The target was a polyketide cyclase.

Target sequence: MEAAMWTYQHSIETAAAPEAIWRLWADVDGWGEWNAEIEKIDFRGPFAVGAGIAMTPPGEDPIELTVVELGEGEHFTDEARFGGLVLRTTHRLVPLGPGRTEVVYRMEISGEGADQVGPEIGPGITADWPDTMAALVAHAARG

Starting minibinder sequence: LTEAERKRYAAQLTELIRRVFEESDNPARTAFYRLIAFARKQGILEEDQPEVVMIWVDILAVFAAQDRRRKARQ

Nothing was measured in a lab: every structure was predicted, and every outcome was a computer model's judgment of the interface.

## Mutant 1: M54H, A65V

What M54H and A65V did to predicted binding, relative to the starting design, was reduce it. On the binder's helix 3, Met54 had rested against target loop residues Gly83 and Glu112. Histidine hydrogen-bonded to Glu112 but gave up Gly83, while Val65 lost alanine's faint contact with target Glu120. The binder shifted, and the starting design remained the current lead.

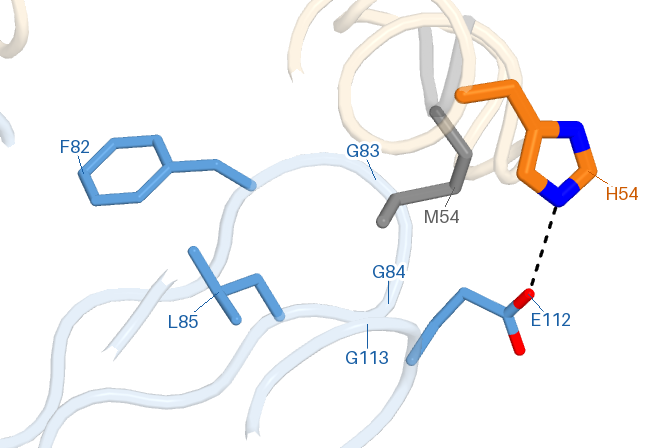
M54H near target Gly83 and Glu112, with the old side chain gray, the new one orange and target residues blue. Throughout, dashed lines are the polar contacts of just the one model drawn; the description keeps to bonds found in a majority of the models.

## Mutant 2: R29H, F32L, Y33W

Following R29H, F32L and Y33W, all on helix 2, predicted binding was severely impaired. Binder Arg29 had formed salt bridges with target Glu37 and Asp128, Phe32 had nestled among target Phe82, Leu85, Leu87, Ile121 and Ile125, and Tyr33 had met target Pro57, Glu60 and Ile63. The mutant could not be placed reliably, so lost charge and poorer fit were only plausible explanations.

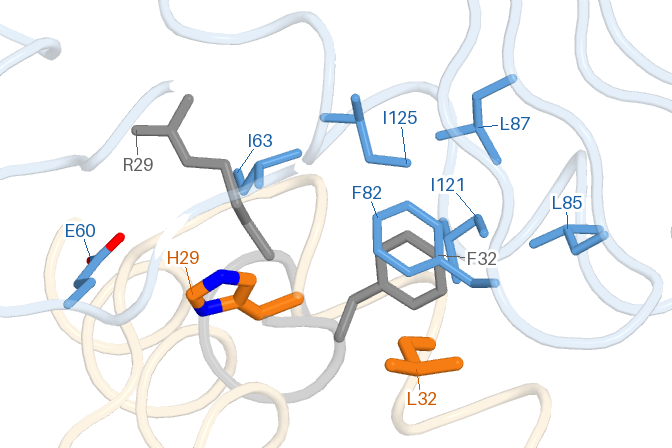
F32L and R29H, with target Phe82, Leu87, Ile121 and Ile125.

## Mutant 3: R29M, K41Y, V53S

For R29M, K41Y and V53S, computed binding deteriorated sharply relative to the current lead. These mutations removed the charges with which binder Arg29 paired with target Glu37 and Asp128, and Lys41 with target Asp61. They also put a small polar serine where Val53 had touched target Phe82 and Gly83. No dependable complex emerged, and any of the three might have been responsible.

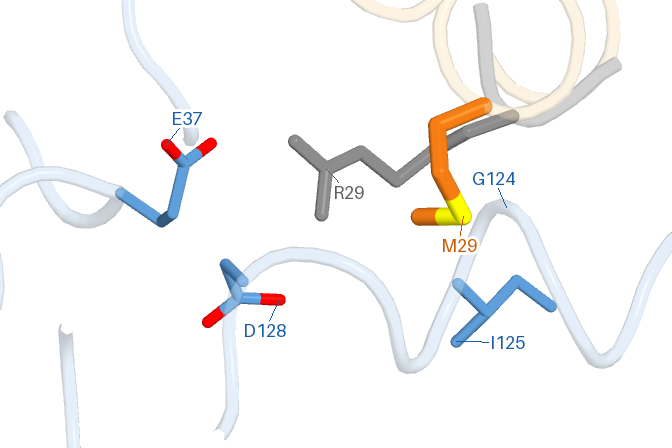
R29M beside target Glu37, Gly124, Ile125 and Asp128.

## Mutant 4: Y33F, V53W, R68Y

Modelled with the target, the Y33F, V53W, R68Y mutant seemed a much weaker binder. Its position 33 lost a hydroxyl, and position 68 lost the charge that had paired with target Glu120. Tryptophan may also have been too bulky for valine's place against target Phe82 and Gly83, though the predicted arrangement was too uncertain to tell.

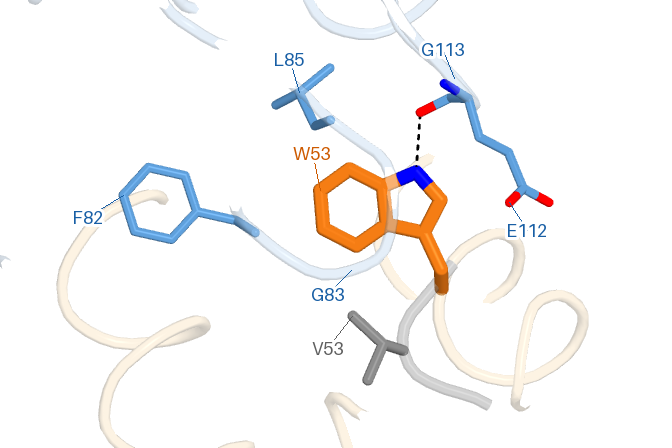
V53W near target Phe82, Gly83 and Leu85.

## Mutant 5: K41V, M54L, A64K

With K41V, M54L and A64K, the binder was predicted to hold the target far less firmly. Valine could not replace Lys41's salt bridge to target Asp61. Branched leucine replaced flexible methionine beside target Gly83 and Glu112, and a long lysine replaced the alanine against target Glu120. That lysine offered a complementary charge, yet the combination found no convincing placement.

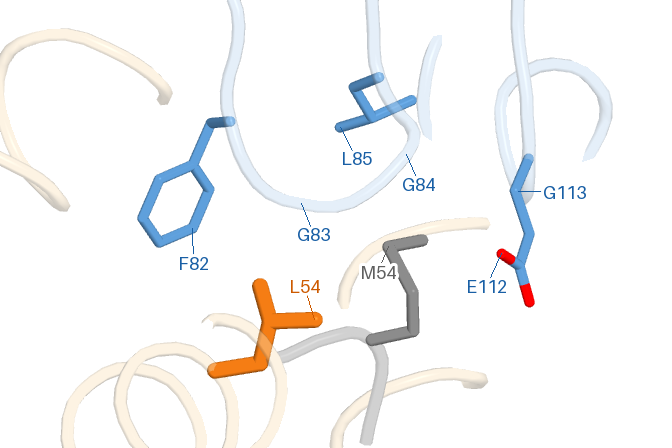
M54L overlaid on the earlier pose, near target Gly83 and Glu112.

## Mutant 6: R29K, A65I, R68W

The R29K, A65I, R68W mutant was one to drop, with far worse predicted binding. Binder Lys29 preserved both salt bridges to target Glu37 and Asp128. On helix 3, however, neither Ile65 nor Trp68 made lasting contact, and Arg68's bridge to target Glu120 disappeared. Hydrophobic residues may have suited that acidic neighbor poorly, although the lysine could not be cleared of blame.

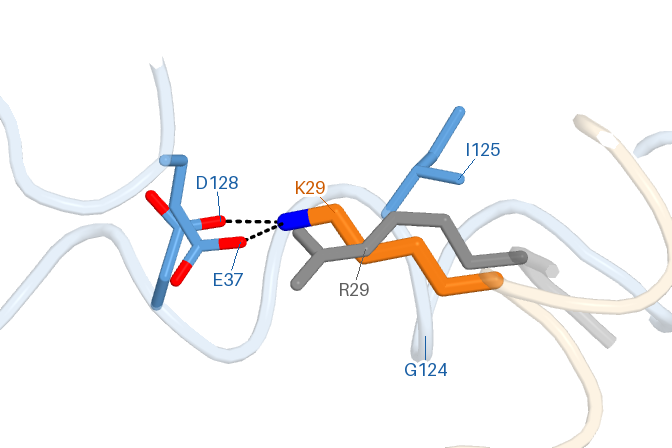
R29K with target Glu37, Gly124, Ile125 and Asp128.

## Mutant 7: K7E, L16M, L60R

What K7E, L16M and L60R did to predicted binding was improve it greatly. Binder Leu60, on helix 3, had leaned on target Ile121; arginine instead lay against target Glu120 and formed a salt bridge. Binder Gln49 and Pro50 also took over from Glu46 at target Phe82 and Gly83.

The new bridge was a tempting explanation, since positions 7 and 16, on helix 1, had no sustained target contact. But those mutations could have acted through the binder's fold. All three were carried forward in the current lead.

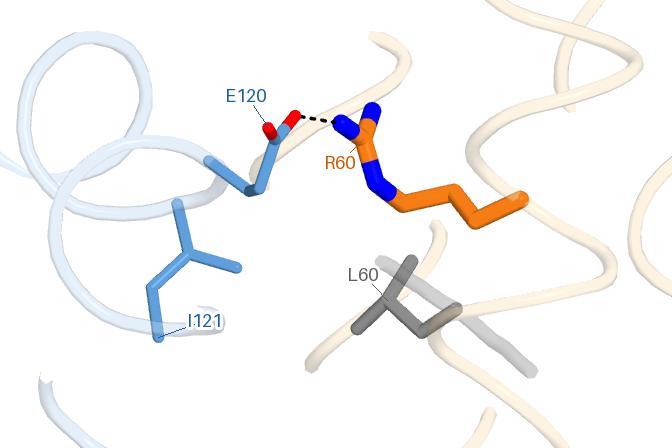
L60R beside target Glu120 and Ile121.

## Mutant 8: E47A, Q66E

Following E47A and Q66E, the modelled complex showed greatly impaired binding. Neither of these helix 3 positions had engaged the target steadily, and afterward Ala47 merely grazed target Gly83. Elsewhere, target Phe82 lost binder Leu35 and Ala39 and gained Phe32 and Leu45. The altered charges may have acted indirectly, since the mutated residues' own contacts explained little.

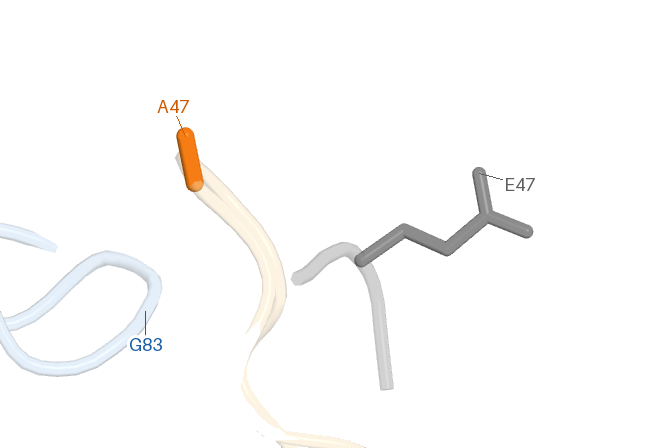
E47A near target Gly83, with the old binder overlaid on the new pose.

## Mutant 9: R34Y, R40L

With R34Y and R40L, expected binding fell far below that of the current lead. On helix 2, Arg34 had made a salt bridge with target Glu60, and Arg40 had brushed target Asp61. Removing two positive charges beside this acidic loop probably cost attraction, but there was no trustworthy structure to inspect.

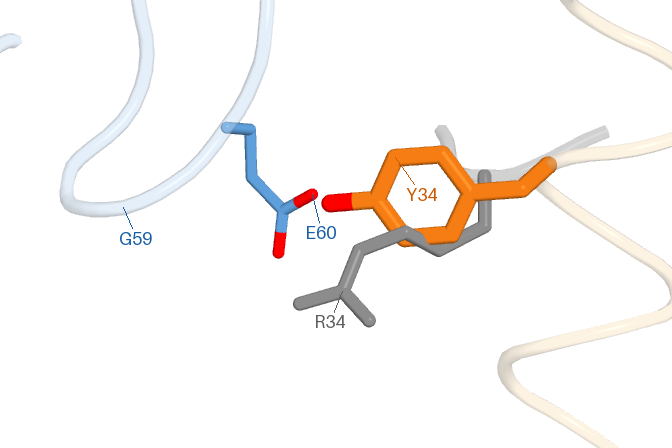
R34Y superimposed on the earlier pose, beside target Gly59 and Glu60.

## Mutant 10: K41E, E47A, Q66E

In the modelled complex, the K41E, E47A, Q66E mutant appeared a far weaker binder. None of these positions had a persistent target contact in the current lead, and Ala47 gained only a glancing one with target Gly83. Binder Leu35 and Ala39 again left target Phe82. Because E47A and Q66E had already fared badly together, the charge reversal at 41 was not needed to explain the loss.

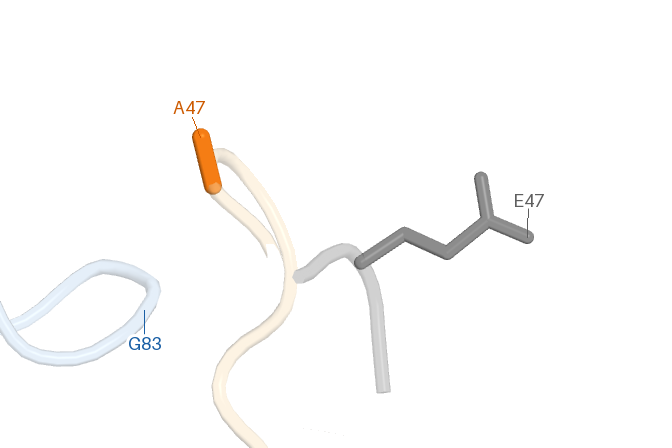
E47A beside target Gly83, with the old binder superimposed on the new pose.

## Mutant 11: F38Y, Q66E

With F38Y and Q66E, the binder's predicted hold was much less firm. Neither position engaged the target before or after, yet the binder moved, and its Leu35 and Ala39 once more lost target Phe82. Q66E was now common to three poor mutants, which cast suspicion on a negative charge there, though it had not been tested alone.

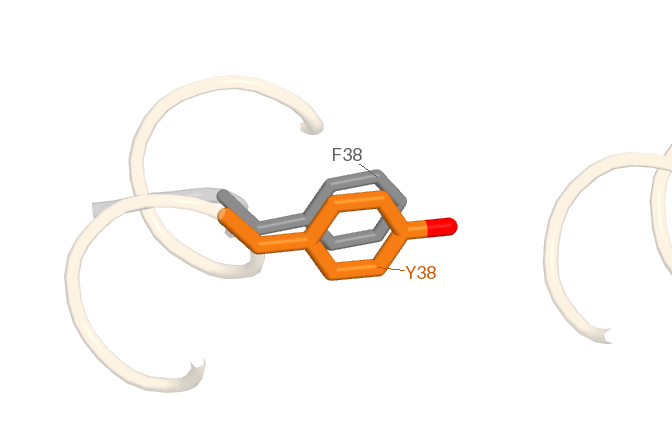
F38Y, with no target residue near enough to be drawn.

## Mutant 12: F32W, L35R, Q49V

The F32W, L35R, Q49V mutant was discarded, its computed binding far worse. Binder Phe32 had sat among target Leu85, Leu87, Ile121 and Ile125. Binder Leu35 and Gln49 had both touched target Phe82, with Gln49 also hydrogen-bonding to the target's Gly83 backbone. A larger ring, a charge on a hydrophobic surface or the lost hydrogen bond could each have hurt; the complex remained unresolved.

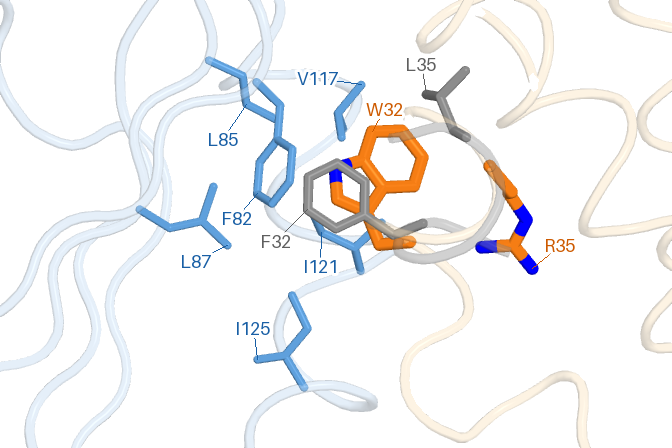
F32W and L35R among target Phe82, Leu85, Leu87, Ile121 and Ile125.

## Mutant 13: R29L, R34K, A37H

The effect of R29L, R34K and A37H was to reduce predicted binding drastically. Leucine could not reproduce Arg29's bridges to target Glu37 and Asp128. Lys34 retained the charge that had paired with target Glu60, while His37 added bulk where alanine had met target Asp61. With no reliable placement, the lost charge at 29 was a reasonable suspect but no more.

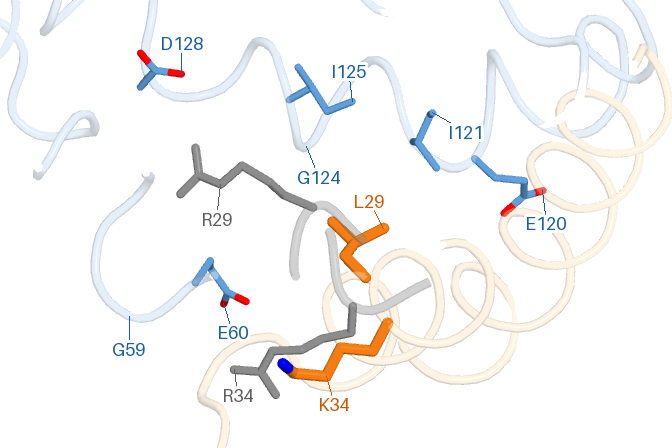
R29L and R34K overlaid on the earlier pose, with target Glu60, Ile125 and Asp128.

## Mutant 14: E47A, R60L

Following E47A and R60L, the complex showed improved predicted binding, and this mutant became the current lead. Restoring binder Leu60 gave up the salt bridge to target Glu120, leaving only light contact with that residue and Ile121. Ala47 made no steady contact. Elsewhere on helix 3, Val57 gained packing against target Gln116 and Glu120, and Asp58 hydrogen-bonded to Gln116.

That repacking may have supplied the gain, though neither mutation could be credited alone. Evidently Arg60 was dispensable here, and Ala47 was acceptable in a design lacking Q66E.

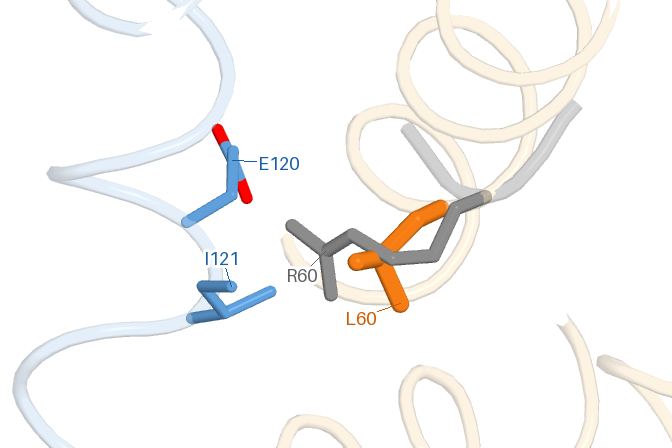
R60L next to target Glu120 and Ile121.

## Mutant 15: L35M, R40V

For L35M and R40V, predicted binding deteriorated steeply against the current lead. Binder Leu35 had pressed against target Phe82, and Arg40 had by now acquired a hydrogen bond to the backbone of target Pro62. Valine's side chain could not make that bond, and methionine offered a different hydrophobic shape. The model found no clear docking arrangement, leaving their contributions unknown.

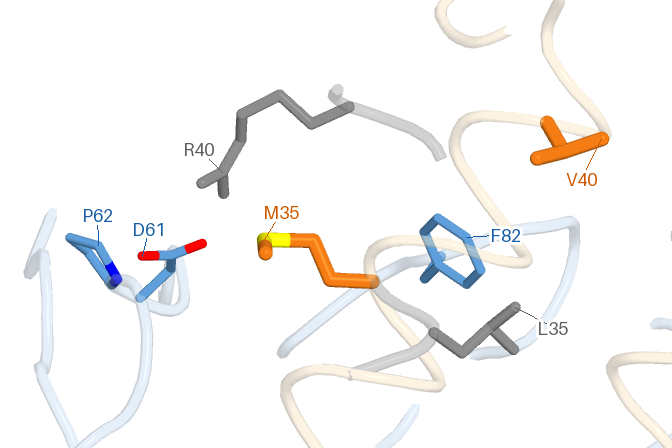
L35M and R40V placed on the earlier pose, with target Asp61, Pro62 and Phe82.

## Mutant 16: A47E, W56F, V57L

Modelled on the target, the A47E, W56F, V57L mutant seemed a weaker binder. Shrinking binder Trp56 to phenylalanine lost its contact with target Ile121. Leu57 kept target Val117 but exchanged Gln116 and Glu120 for Phe82 and Leu85. Helix 3 may have fitted less well this way, although the restored Glu47, despite lacking a stable contact, could also have mattered.

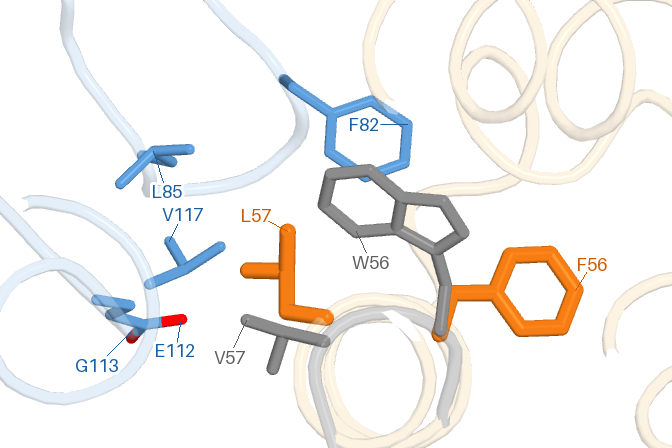
V57L and W56F near target Phe82, Leu85 and Val117, with the old binder overlaid on the new pose.

## Mutant 17: A37K, V57A

With A37K and V57A, the binder was expected to hold the target about as firmly, so the current lead stayed. Lys37 touched target Asp61 as alanine had, without forming a salt bridge. Ala57 kept target Gln116 but lost Val117 and Glu120. New contacts, including binder Val53 with target Leu85 and binder Trp56 with target Val117, may have compensated.

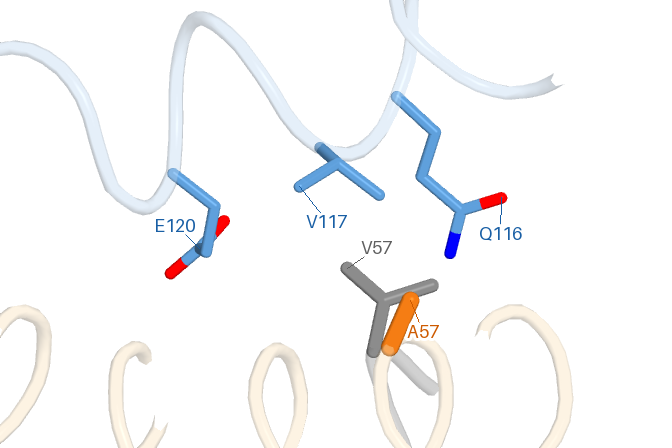
V57A beside target Gln116, Val117 and Glu120.

## Mutant 18: R29Q, Y33A

The R29Q, Y33A mutant was one to drop, predicted to bind far worse. Neutral glutamine could not supply Arg29's salt bridges to target Glu37 and Asp128, and alanine removed the ring that had covered target Pro57, Glu60 and Ile63. Helix 2 probably lost two anchors at once, and no credible complex was obtained.

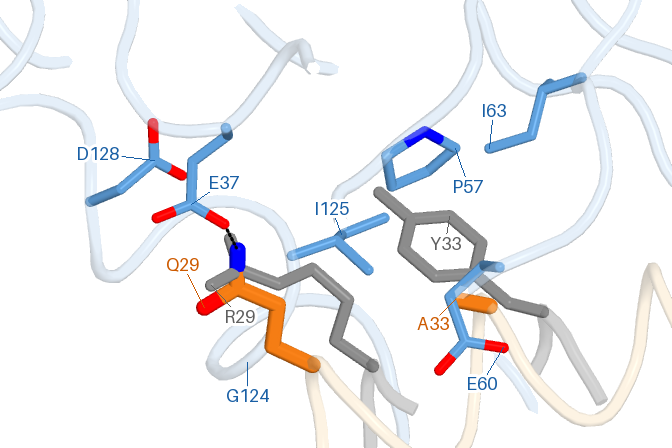
R29Q and Y33A with target Glu37, Pro57, Glu60, Ile63 and Asp128.

## The resulting design and the target's preferences

The best design was mutant 14, which carried K7E, L16M and E47A and was predicted to bind far better than the start. None of those three residues contacted the target steadily, so direct contacts did not explain their benefit.

Final sequence: LTEAERERYAAQLTEMIRRVFEESDNPARTAFYRLIAFARKQGILEADQPEVVMIWVDILAVFAAQDRRRKARQ

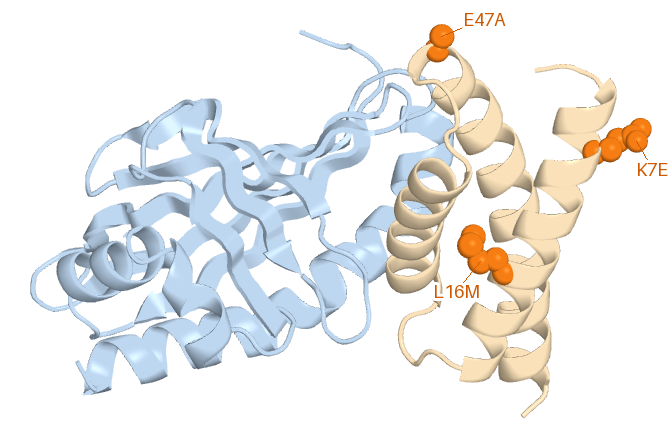
The whole final complex, with the target pale blue, the binder pale orange and side chains that differ from the start as orange spheres.

Because mutations always came in groups, the lessons for single positions were inferences. On binder helix 2, the predictions favored a hydrophobic center: Phe32 against target Leu87, Ile121 and Ile125, and Leu35, Ile36 and Ala39 around target Phe82. Beside it they favored aromatic Tyr33 on target Pro57 and Ile63, and a positive rim. There Arg29 paired with target Glu37 and Asp128, while Arg34, Lys41 and Arg40 met target Glu60, Asp61 and the Pro62 backbone, respectively.

On helix 3, they favored nonpolar Val53 at target Phe82, a large aromatic Trp56 at target Ile121, a small residue at 57, and Asp58 hydrogen-bonding to target Gln116. Lys37 and Ala57 were tolerated together, and a salt bridge from position 60 was unnecessary. The combinations to avoid, by these predictions, were those that stripped positive charge from helix 2, reshaped its Phe32, Tyr33 or Leu35, or placed glutamate at binder position 66.